# Designing a minibinder against a small secreted protein from Metarhizium

The target is a small secreted protein from Metarhizium: MQLTQTIVAALFAASSVVAAPAPTEKSMMVQGIPEWTIEGVHRWCNWENTQCNWKFTINPKIYSPTPVNFVVKNAGATPAAQNNGAAQNFGDYTITSGWSGQFGPGNGFTTFAVVDNKNRRIAYPAYRDAQVENGQVVSPDLSFQPQALP

The starting binder is: DEKEKKLKNFAKYIFKLFNNIMKAIYEEVIPDIDDDDKRKLFKGFLKTMIEIYEENFPDEDDDDDDILKELKKFLK

Predicted starting complex, target first:
Amino acid sequence: MQLTQTIVAALFAASSVVAAPAPTEKSMMVQGIPEWTIEGVHRWCNWENTQCNWKFTINPKIYSPTPVNFVVKNAGATPAAQNNGAAQNFGDYTITSGWSGQFGPGNGFTTFAVVDNKNRRIAYPAYRDAQVENGQVVSPDLSFQPQALP
Amino acid sequence: DEKEKKLKNFAKYIFKLFNNIMKAIYEEVIPDIDDDDKRKLFKGFLKTMIEIYEENFPDEDDDDDDILKELKKFLK
């Protein structure tokens, strides 16, 4: 069951998974800091598109994972799925998001700024709309190299 | 000249996105950040944007390749 579903999910994400699992080849230890793996990413939007919830777990590898339920709301006629997310705190993290449609229709993407306030690090996880638009869980998980926060 | 316009437009949207996600962070988390440190954060952000650019423009448009080359020079 799990193997079969994993294979199907990989096939659906084949075009978007071309870059993954590049960061899983070895620990990408830049500045002695391992990559953060953002686990189980999925997005749910209500039918009015006035609110979207992004759920995922931040796994920094050397500290306990942190679950996140990040909320994006609409702004007037701008639907939640295509809007920016205001700062929200989860455990030691402060998170914001921004949506961009600069690559044209169907090629929207969301970028998060994820700040670890305790260890003073930041990373920018990013996901294409196609990876999340049907409520599917992003698989495989993606990893991102954090950098020092001044 | 047409390459310069495409690069300026790409940079405009990338700067806009970066400002949108960083505004609250600059105000609430690192209010004393200077311009050199902002540039360092932008370089990390831009690395992610280059990956997204390559995923969305896999075709053989030579102008898009020149844009990518100029962005990679900036990161050096």
């Amino acid at each position: 069951m799990q193997l079969t579903q994993t294979i199907v999910a990989a096939l659906f994400a084949a075009s978007s998974v071309v870059a993954a699992p590049a960061p899983t080849e070895k620990s990408m230890m830049v500045q002695g800091i391992p990559e953060w793996t953002i686990e189980g990413v999925h997005r749910w939007c209500n039918w009015e598109n006035t609110q979207c919830n992004w759920k995922f777990t931040i796994n920094p590898k050397i500290y306990s994972p942190t679950p996140v339920n990040f909320v994006v709301k609409n702004a007037g006629a701008t639907p939640a799925a295509q809007n920016n997310g205001a700062a929200q705190n989860f455990g030691d993290y402060t998170i914001t998001s921004g949506w961009s449609g600069q690559f044209g229709p169907g090629n929207g993407f969301t970028t998060f700024a994820v700040v670890d306030n305790k260890n003073r690090r930041i990373a920018y996880p990013a996901y294409r709309d196609a990876q999340v638009e049907n409520g599917q869980v992003v698989s495989p998980d993606l990893s991102f190299q954090p950098q020092a926060l001044p | 000249d047409e390459k310069e316009k495409k690069l300026k437009n790409f940079a405009k949207y990338i700067f806009k996105l970066f400002n949108n996600i960083m505004k609250a962070i600059y105000e609430e988390v690192i209010p004393d950040i200077d311009d050199d440190d902002k540039r360092k954060l932008f370089k990390g952000f831009l690395k992610t944007m280059i990956e997204i650019y390559e995923e969305n423009f896999p075709d053989e448009d030579d102008d898009d390749d020149d844009i990518l080359k100029e962005l990679k020079k900036f990161l050096k």

All structures and binding effects described here are predictions, and none has been measured.

## p.Ile33Phe + p.Thr48Ser + p.Asn56Glu

The binder's loop residue Ile33 rests on target Pro150. In helix 2, Thr48 grazes target Tyr124 and Ala126, and Asn56 grazes target Phe103, Asn107 and Arg128. What happens when all three change?

Predicted affinity falls sharply, so the starting design remains the incumbent, the best so far. In a shifted pose, Phe33 meets target Leu149 and Pro150, and Glu56 makes a backbone hydrogen bond with target Arg128. Binder Leu41 loses target Gln147, but the contacts do not clearly explain the drop.

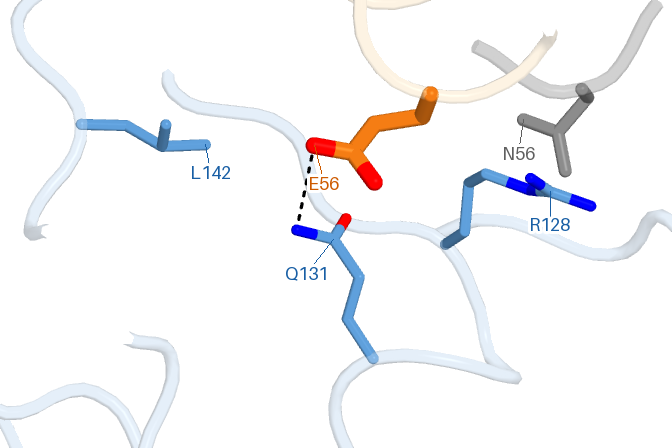
The p.Asn56Glu change, with the old side chain gray, the new one orange, and target Arg128, Gln131 and Leu142 blue. Each close-up shows one of several predicted models, with close polar atoms joined by dashes; the text follows the consensus of the predictions, so the two can differ.

## p.Phe18Met + p.Met22Trp + p.Tyr53Ala

Binder Phe18 and Met22, in helix 1, lie against target Tyr124 and Ile122 respectively, while Tyr53 in helix 2 meets target Phe103. What does redistributing their bulk do?

It causes a large fall in predicted affinity, and the binder cannot be placed reliably. Tryptophan may crowd the interface, and alanine removes an aromatic partner for target Phe103.

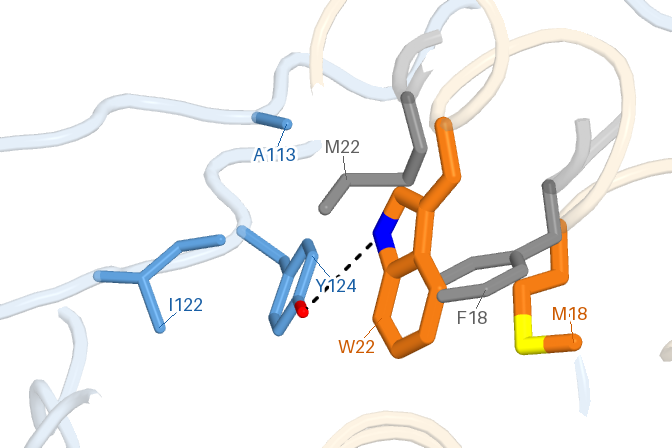
Changes p.Met22Trp and p.Phe18Met with target Ala113, Ile122 and Tyr124.

## p.Val29Pro + p.Asn56Glu

Binder Val29 ends helix 1 against target Thr94, and Asn56 lightly touches target Phe103, Asn107 and Arg128. How do proline and glutamate fare there?

Predicted affinity falls steeply, leaving no dependable model of the complex. Proline lacks the backbone NH that helices use for hydrogen bonding and may distort this turn, though the glutamate could also be responsible.

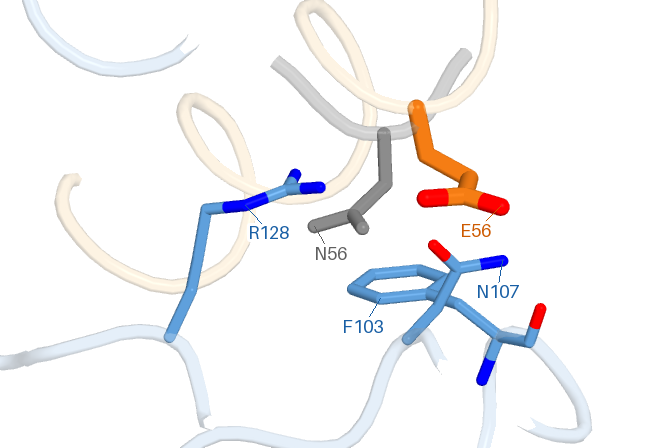
The p.Asn56Glu change with target Phe103, Asn107 and Arg128.

## p.Phe10Pro + p.Ile14Ala + p.Phe18Leu

Along binder helix 1, Phe10, Ile14 and Phe18 contact target Phe103, Gln102 and Tyr124 respectively. What follows from making each smaller?

The result is a steep fall in predicted affinity and an uncertain binding mode. A proline within the helix probably disrupts it, while the other changes remove nonpolar surface from the binding face.

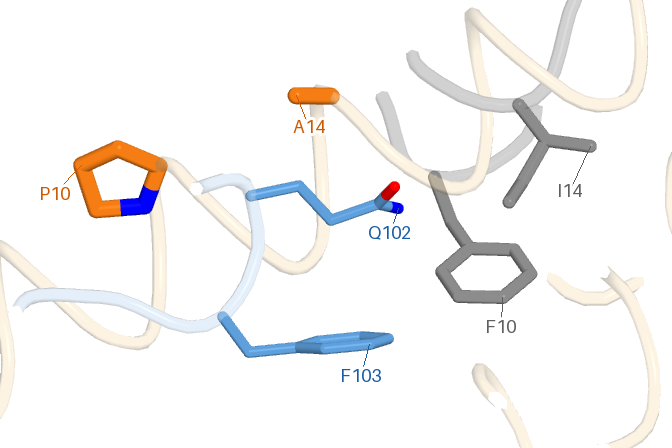
Changes p.Phe10Pro and p.Ile14Ala with target Gln102 and Phe103.

## p.Leu41Ala + p.Asn56Glu

In binder helix 2, Leu41 has a backbone hydrogen bond with target Tyr124 and leans on target Gln147 and Pro150. What if it shrinks while Asn56, near target Arg128, becomes acidic?

Predicted affinity falls far below the incumbent's, and no clear pose emerges. Alanine retains the backbone groups, so lost side-chain packing is a plausible cost, as is the added charge.

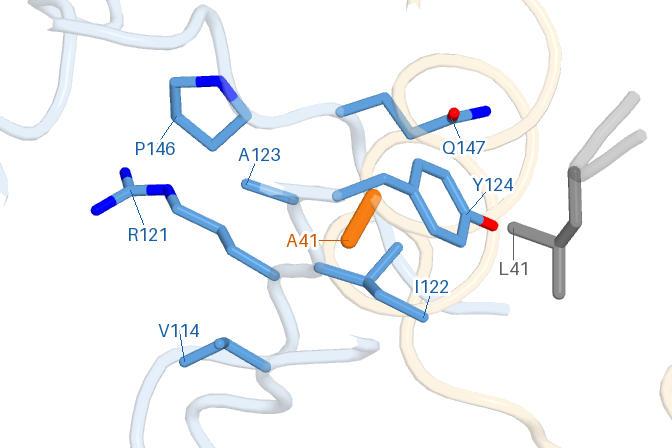
The p.Leu41Ala change with target residues including Ile122, Tyr124 and Gln147.

## p.Phe10Asp + p.Gly44Ile + p.Asn56Leu

Binder Phe10 sits against target Phe103. In helix 2, Gly44 skims target Tyr124 and Gln147, and Asn56 skims target Phe103, Asn107 and Arg128. What comes of making the first acidic and the others hydrophobic?

Predicted affinity rises, and this variant becomes the incumbent. In a shifted pose, Asp10 forms a backbone hydrogen bond with target Gln102, while Ile44 and Leu56 settle against the residues their predecessors only skimmed. Binder Lys40 and Leu41 lose their backbone hydrogen bonds to the target. Leucine plausibly suits the ring of target Phe103 and the aliphatic stem of Arg128, but no single change can take the credit.

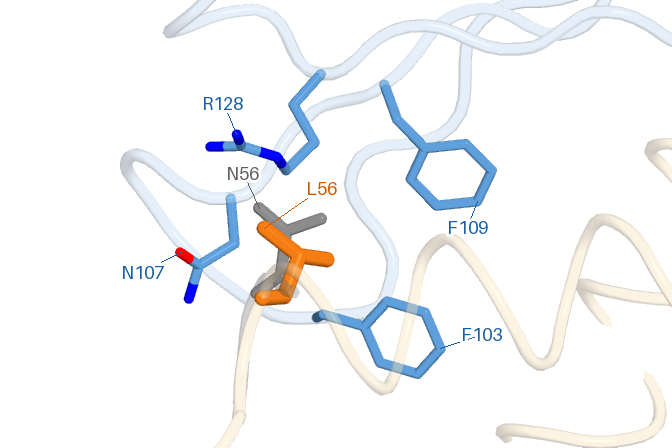
The p.Asn56Leu change with target Phe103, Asn107, Phe109 and Arg128.

## p.Ala11Leu + p.Ala24Leu

In binder helix 1, Ala11 just reaches target Leu11, and Ala24 brushes target Ala87 and Thr96. What do longer side chains do here?

Predicted affinity falls. Binder Leu11 now contacts target Ile7 and binder Leu24 contacts target Ala87, but the pose moves and binder Phe57 leaves target Asn107. The extra bulk may compromise the fit elsewhere.

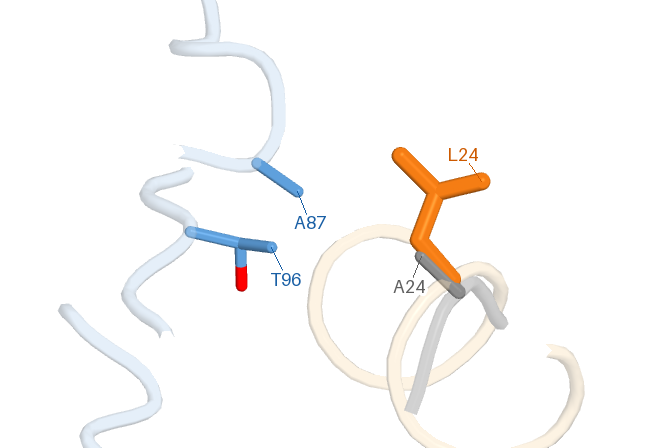
The p.Ala24Leu change with target Ala87 and Thr96.

## p.Lys43Leu + p.Lys73Arg

Neither Lys43 in binder helix 2 nor Lys73 in helix 3 touches the target consistently. Does replacing them matter?

It does: predicted affinity falls sharply, and the binder's placement becomes unreliable. The contacts offer no explanation.

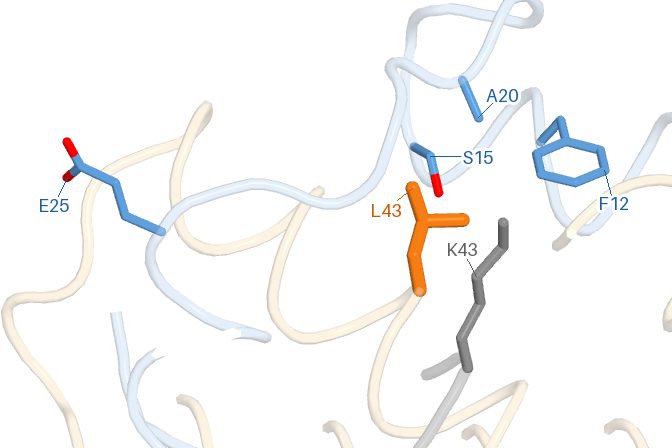
The p.Lys43Leu change with target Phe12, Ser15, Ala20 and Glu25.

## p.Asp35Thr + p.Glu55Phe

In binder helix 2, Asp35 has no lasting target partner, whereas Glu55 lies against target Arg128 and forms a salt bridge with it. What is the effect of removing both acids?

A large fall in predicted affinity follows, with no trustworthy pose. Phenylalanine cannot keep the salt bridge, a likely cost, although Asp35 may also help stabilize the start of its helix.

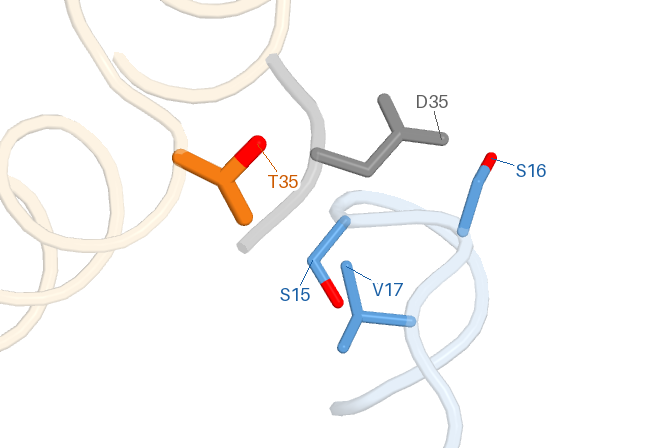
The p.Asp35Thr change with target Ser15, Ser16 and Val17.

## p.Lys8Arg + p.Tyr13Ile + p.Ala24Trp

On binder helix 1, Lys8 makes no stable contact, Tyr13 rests on target Gln102, and Ala24 grazes target Ala87 and Thr96. How does this reshaped helix perform?

Predicted affinity falls a long way, and the binding geometry is unresolved. As with leucine earlier, a larger residue at position 24 may fit poorly, though neither variant isolates that effect.

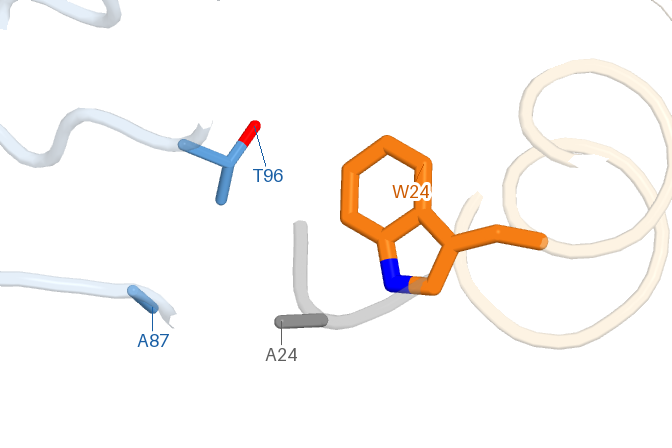
The p.Ala24Trp change with target Ala87 and Thr96.

## p.Glu28Thr + p.Asp37Leu + p.Leu41Met

Binder Glu28, in helix 1, brushes target Ala87. In helix 2, Asp37 meets target Pro150, and Leu41 now only skims target Ile122 and Tyr124. What does a less acidic set achieve?

The variant shows a steep fall in predicted affinity and no convincing pose. Altered charge or helix packing could contribute, but these mostly light contacts do not settle the cause.

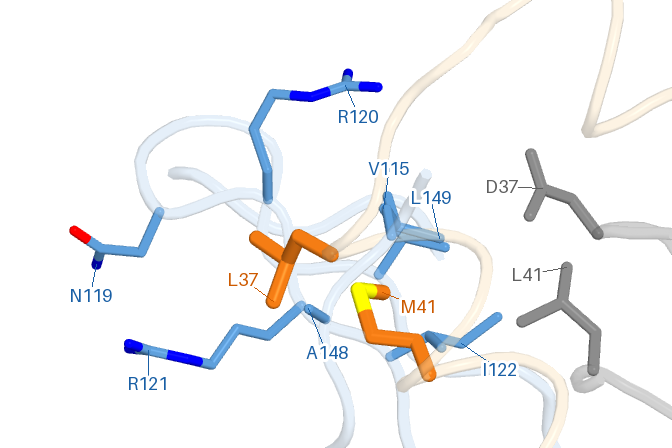
Changes p.Leu41Met and p.Asp37Leu with target residues including Arg120, Ile122 and Leu149.

## p.Ala11Val + p.Asp35Glu + p.Phe42Asp

Target Leu11 is touched lightly by binder Ala11 and more fully by Phe42 of helix 2, while binder Asp35 has no regular partner. What happens when these three are exchanged?

Predicted affinity falls markedly. None of the new residues holds a target contact, and the pose shifts. Binder Phe45 loses target Thr111, and binder Thr48 loses both target Ala126 and its hydrogen bond to the Tyr124 backbone. Putting a charge in place of the Phe42 ring may unsettle helix 2.

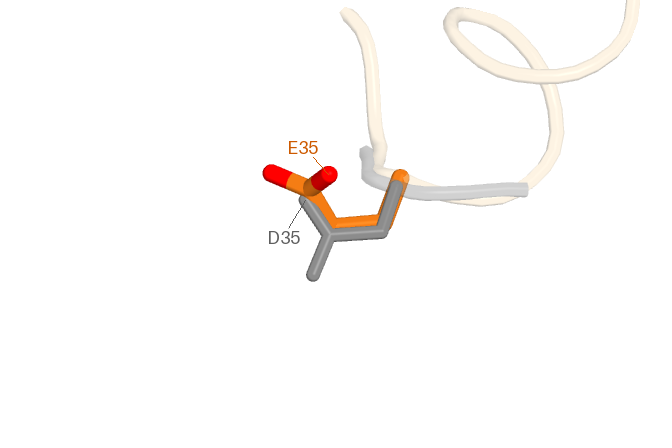
The p.Asp35Glu change, with no target residue near enough to be drawn.

## p.Leu7Gln + p.Lys43Leu

Binder Leu7 in helix 1 and Lys43 in helix 2 both lack persistent target contacts. What if the first turns polar and the second hydrophobic?

Predicted affinity falls heavily. Binder Leu43 finds target Leu11, but in the altered pose binder Ile33, Ile52 and Glu55 lose their packing against target Pro150, Tyr127 and Arg128 respectively. The new hydrophobic patch may favor a poorer overall arrangement.

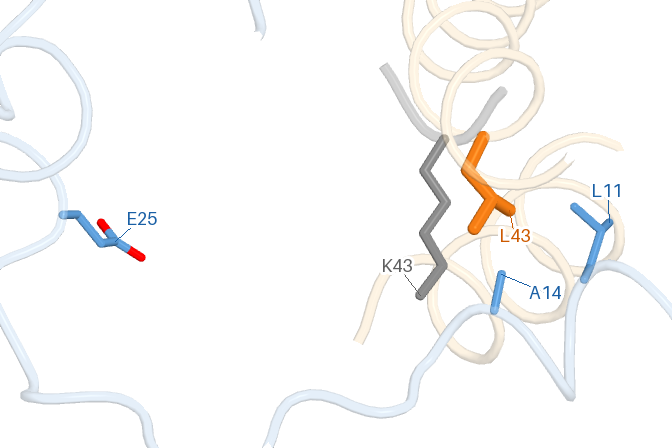
The p.Lys43Leu change with target Leu11, Ala14 and Glu25.

## p.Lys40Glu + p.Ile44Gly

In binder helix 2, Lys40 just reaches target Glu25, and Ile44 presses against target Tyr124 and Gln147. What do a charge reversal and a return to glycine bring?

They bring a rise in predicted affinity and a new incumbent. Glu40 makes a backbone hydrogen bond with target Gln147. Binder Leu41 regains its backbone hydrogen bond with target Tyr124 and its contact with Gln147, although binder Phe42 leaves target Leu11.

Gly44 itself hardly touches the target, but its small size may let the helix sit closer, since the starting design had both glycine and these backbone bonds. The earlier gain may therefore have come despite Ile44, though the effect of Glu40 cannot be separated out.

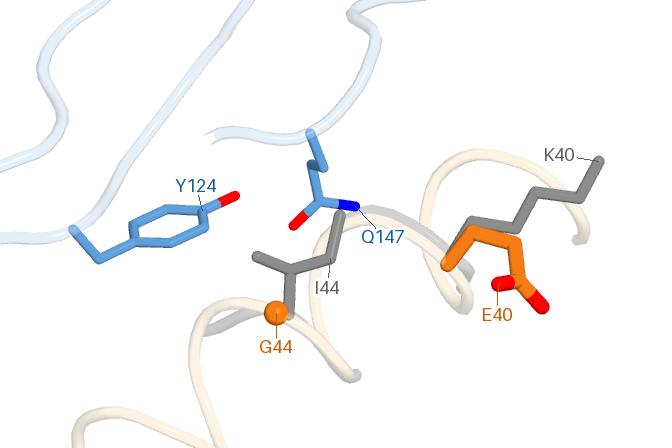
Changes p.Lys40Glu and p.Ile44Gly with target Tyr124 and Gln147.

## p.Leu41Ala + p.Leu56Glu

Binder Leu41 again engages target Tyr124, Gln147 and Pro150, while binder Leu56 covers target Phe103, Asn107 and Arg128. How does helix 2 respond to replacing both leucines?

Predicted affinity falls sharply, without a reliable pose. Removing hydrophobic contacts at two distant points along the helix probably loosens its hold.

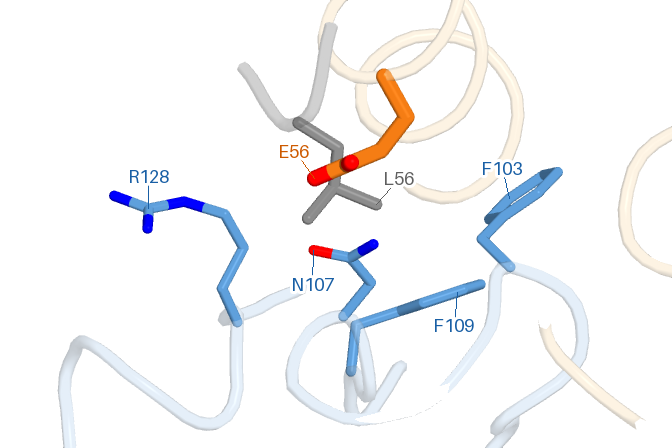
The p.Leu56Glu change with target Phe103, Asn107, Phe109 and Arg128.

## p.Asn20Asp + p.Leu56Glu

Asn20 in binder helix 1 grazes target Asn84, and binder Leu56 lies against target Phe103, Asn107 and Arg128. What do acids do at both sites?

There is a large fall in predicted affinity. Asp20 hydrogen-bonds to target Asn84, but Glu56 keeps only a faint contact with target Arg128. Binder Asp10, Phe18 and Ile25 also lose their interactions with target Gln102, Tyr124 and Thr96. A nearby arginine apparently does not make this partly aromatic site a good home for glutamate.

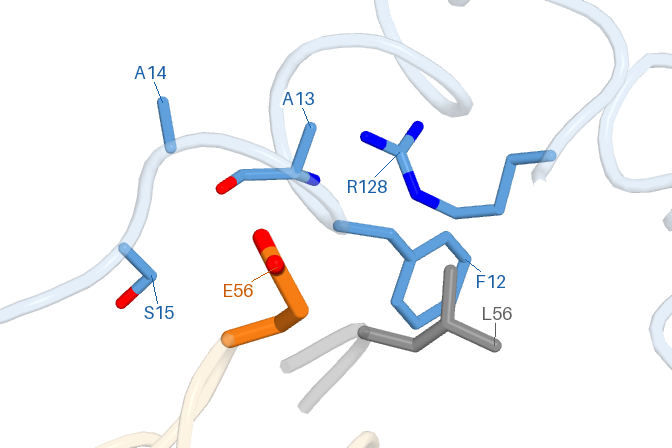
The p.Leu56Glu change with target residues including Phe12, Ser15 and Arg128.

## p.Ile30Leu + p.Leu56Glu

The binder's loop residue Ile30 touches target Leu149. What if it becomes its isomer, leucine, while glutamate replaces the Leu56 that meets target Phe103, Asn107 and Arg128?

Predicted affinity falls steeply, and the complex cannot be modelled with confidence. The loop change is chemically mild, which makes Glu56 the likelier cause.

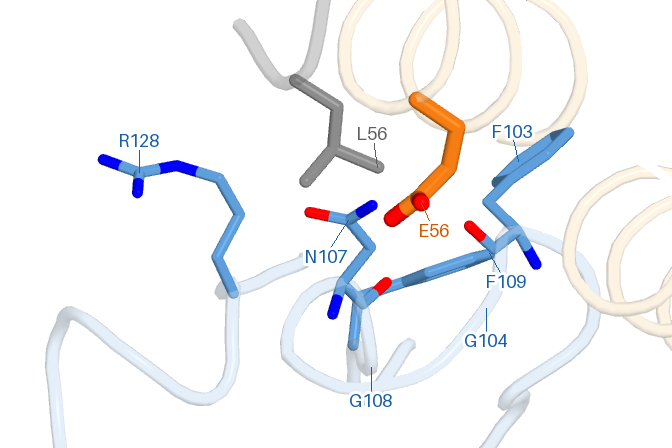
The p.Leu56Glu change with target residues including Phe103, Asn107 and Arg128.

## p.Ala11Ile + p.Ile14Ala + p.Met49Phe

Binder Ala11 and Ile14 lightly touch target Leu11 and Gln102 respectively, while Met49 in helix 2 nestles against target Phe109 and Thr111. What does resizing them do?

Predicted affinity falls by a wide margin, with no well-defined pose. A rigid ring may not fit where flexible methionine did, and the helix 1 changes could disturb the binder's own packing.

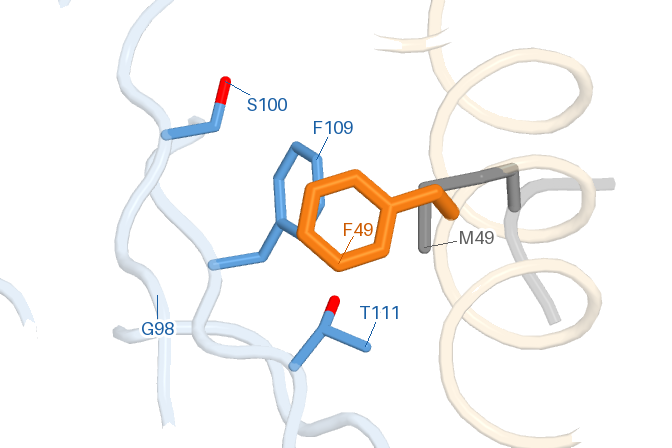
The p.Met49Phe change with target Gly98, Ser100, Phe109 and Thr111.

## p.Asp10Phe + p.Asn20Asp

Binder Asp10 has a backbone hydrogen bond with target Gln102, and binder Asn20 brushes target Asn84. What happens when the original phenylalanine returns alongside a new aspartate?

Predicted affinity falls greatly. Phe10 keeps the backbone bond and reaches target Phe103, but Asp20 has no consistent partner. The pose shifts: binder Tyr13 gains target Ser100 and Phe109, while binder Leu17 loses target Gly98 and Phe109. The ring may draw helix 1 out of position, though Asp20 appeared in another large fall and could be responsible.

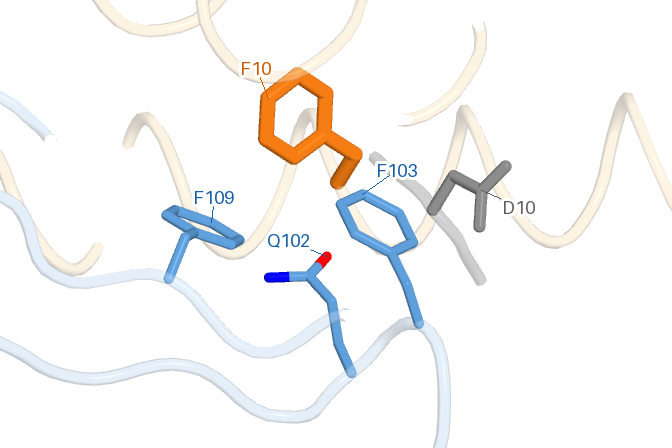
The p.Asp10Phe change with target Gln102, Phe103 and Phe109.

## The resulting design: p.Phe10Asp + p.Lys40Glu + p.Asn56Leu

The best design carries these three changes, with position 44 back at glycine. Its predicted affinity is far above that of the starting binder, and its interface is modelled with confidence.

Its sequence is: DEKEKKLKNDAKYIFKLFNNIMKAIYEEVIPDIDDDDKRELFKGFLKTMIEIYEELFPDEDDDDDDILKELKKFLK

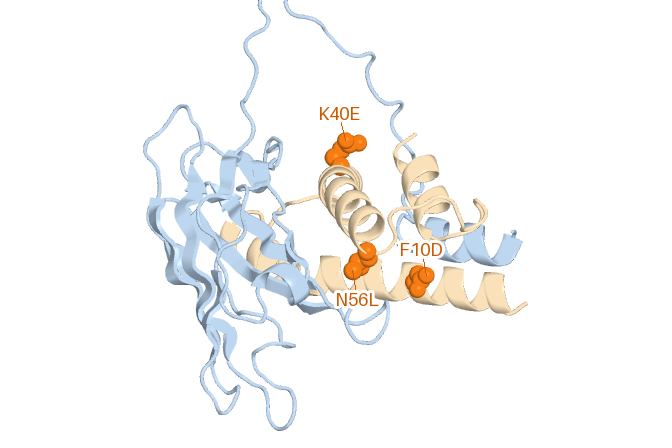
The final complex, with the target pale blue, the binder pale orange, and side chains that differ from the start as orange spheres.

## What this target wants from a binder

The predictions favor a hydrophobic face spread across two helices. In helix 1, Leu17, Phe18, Ile21, Met22 and Ile25 cover a target surface that includes Thr96, Phe109, Ile122 and Tyr124. In helix 2, Leu41, Phe45, Met49 and Ile52 meet target Tyr124, Thr111 and Phe109. Binder Tyr53, Leu56 and the adjoining Phe57 gather aromatic and aliphatic side chains around target Phe103.

Polar interactions frame this face in the favored model. Binder Glu55 pairs with target Arg128, and binder Thr48 hydrogen-bonds to the backbone of target Tyr124. The acids at binder positions 10 and 40 make backbone hydrogen bonds with target Gln102 and Gln147, and glycine at 44 appears to leave room for a close approach.

Because changes always came in groups, the cautions are inferences. The predictions most consistently disfavor glutamate at binder position 56. They also argue against proline in helix 1, aspartate at 20 or 42, extra bulk at 11 or 24, replacing Leu41, and leucine at 43. They favor keeping both helices seated over gaining a local contact at the expense of the wider fit.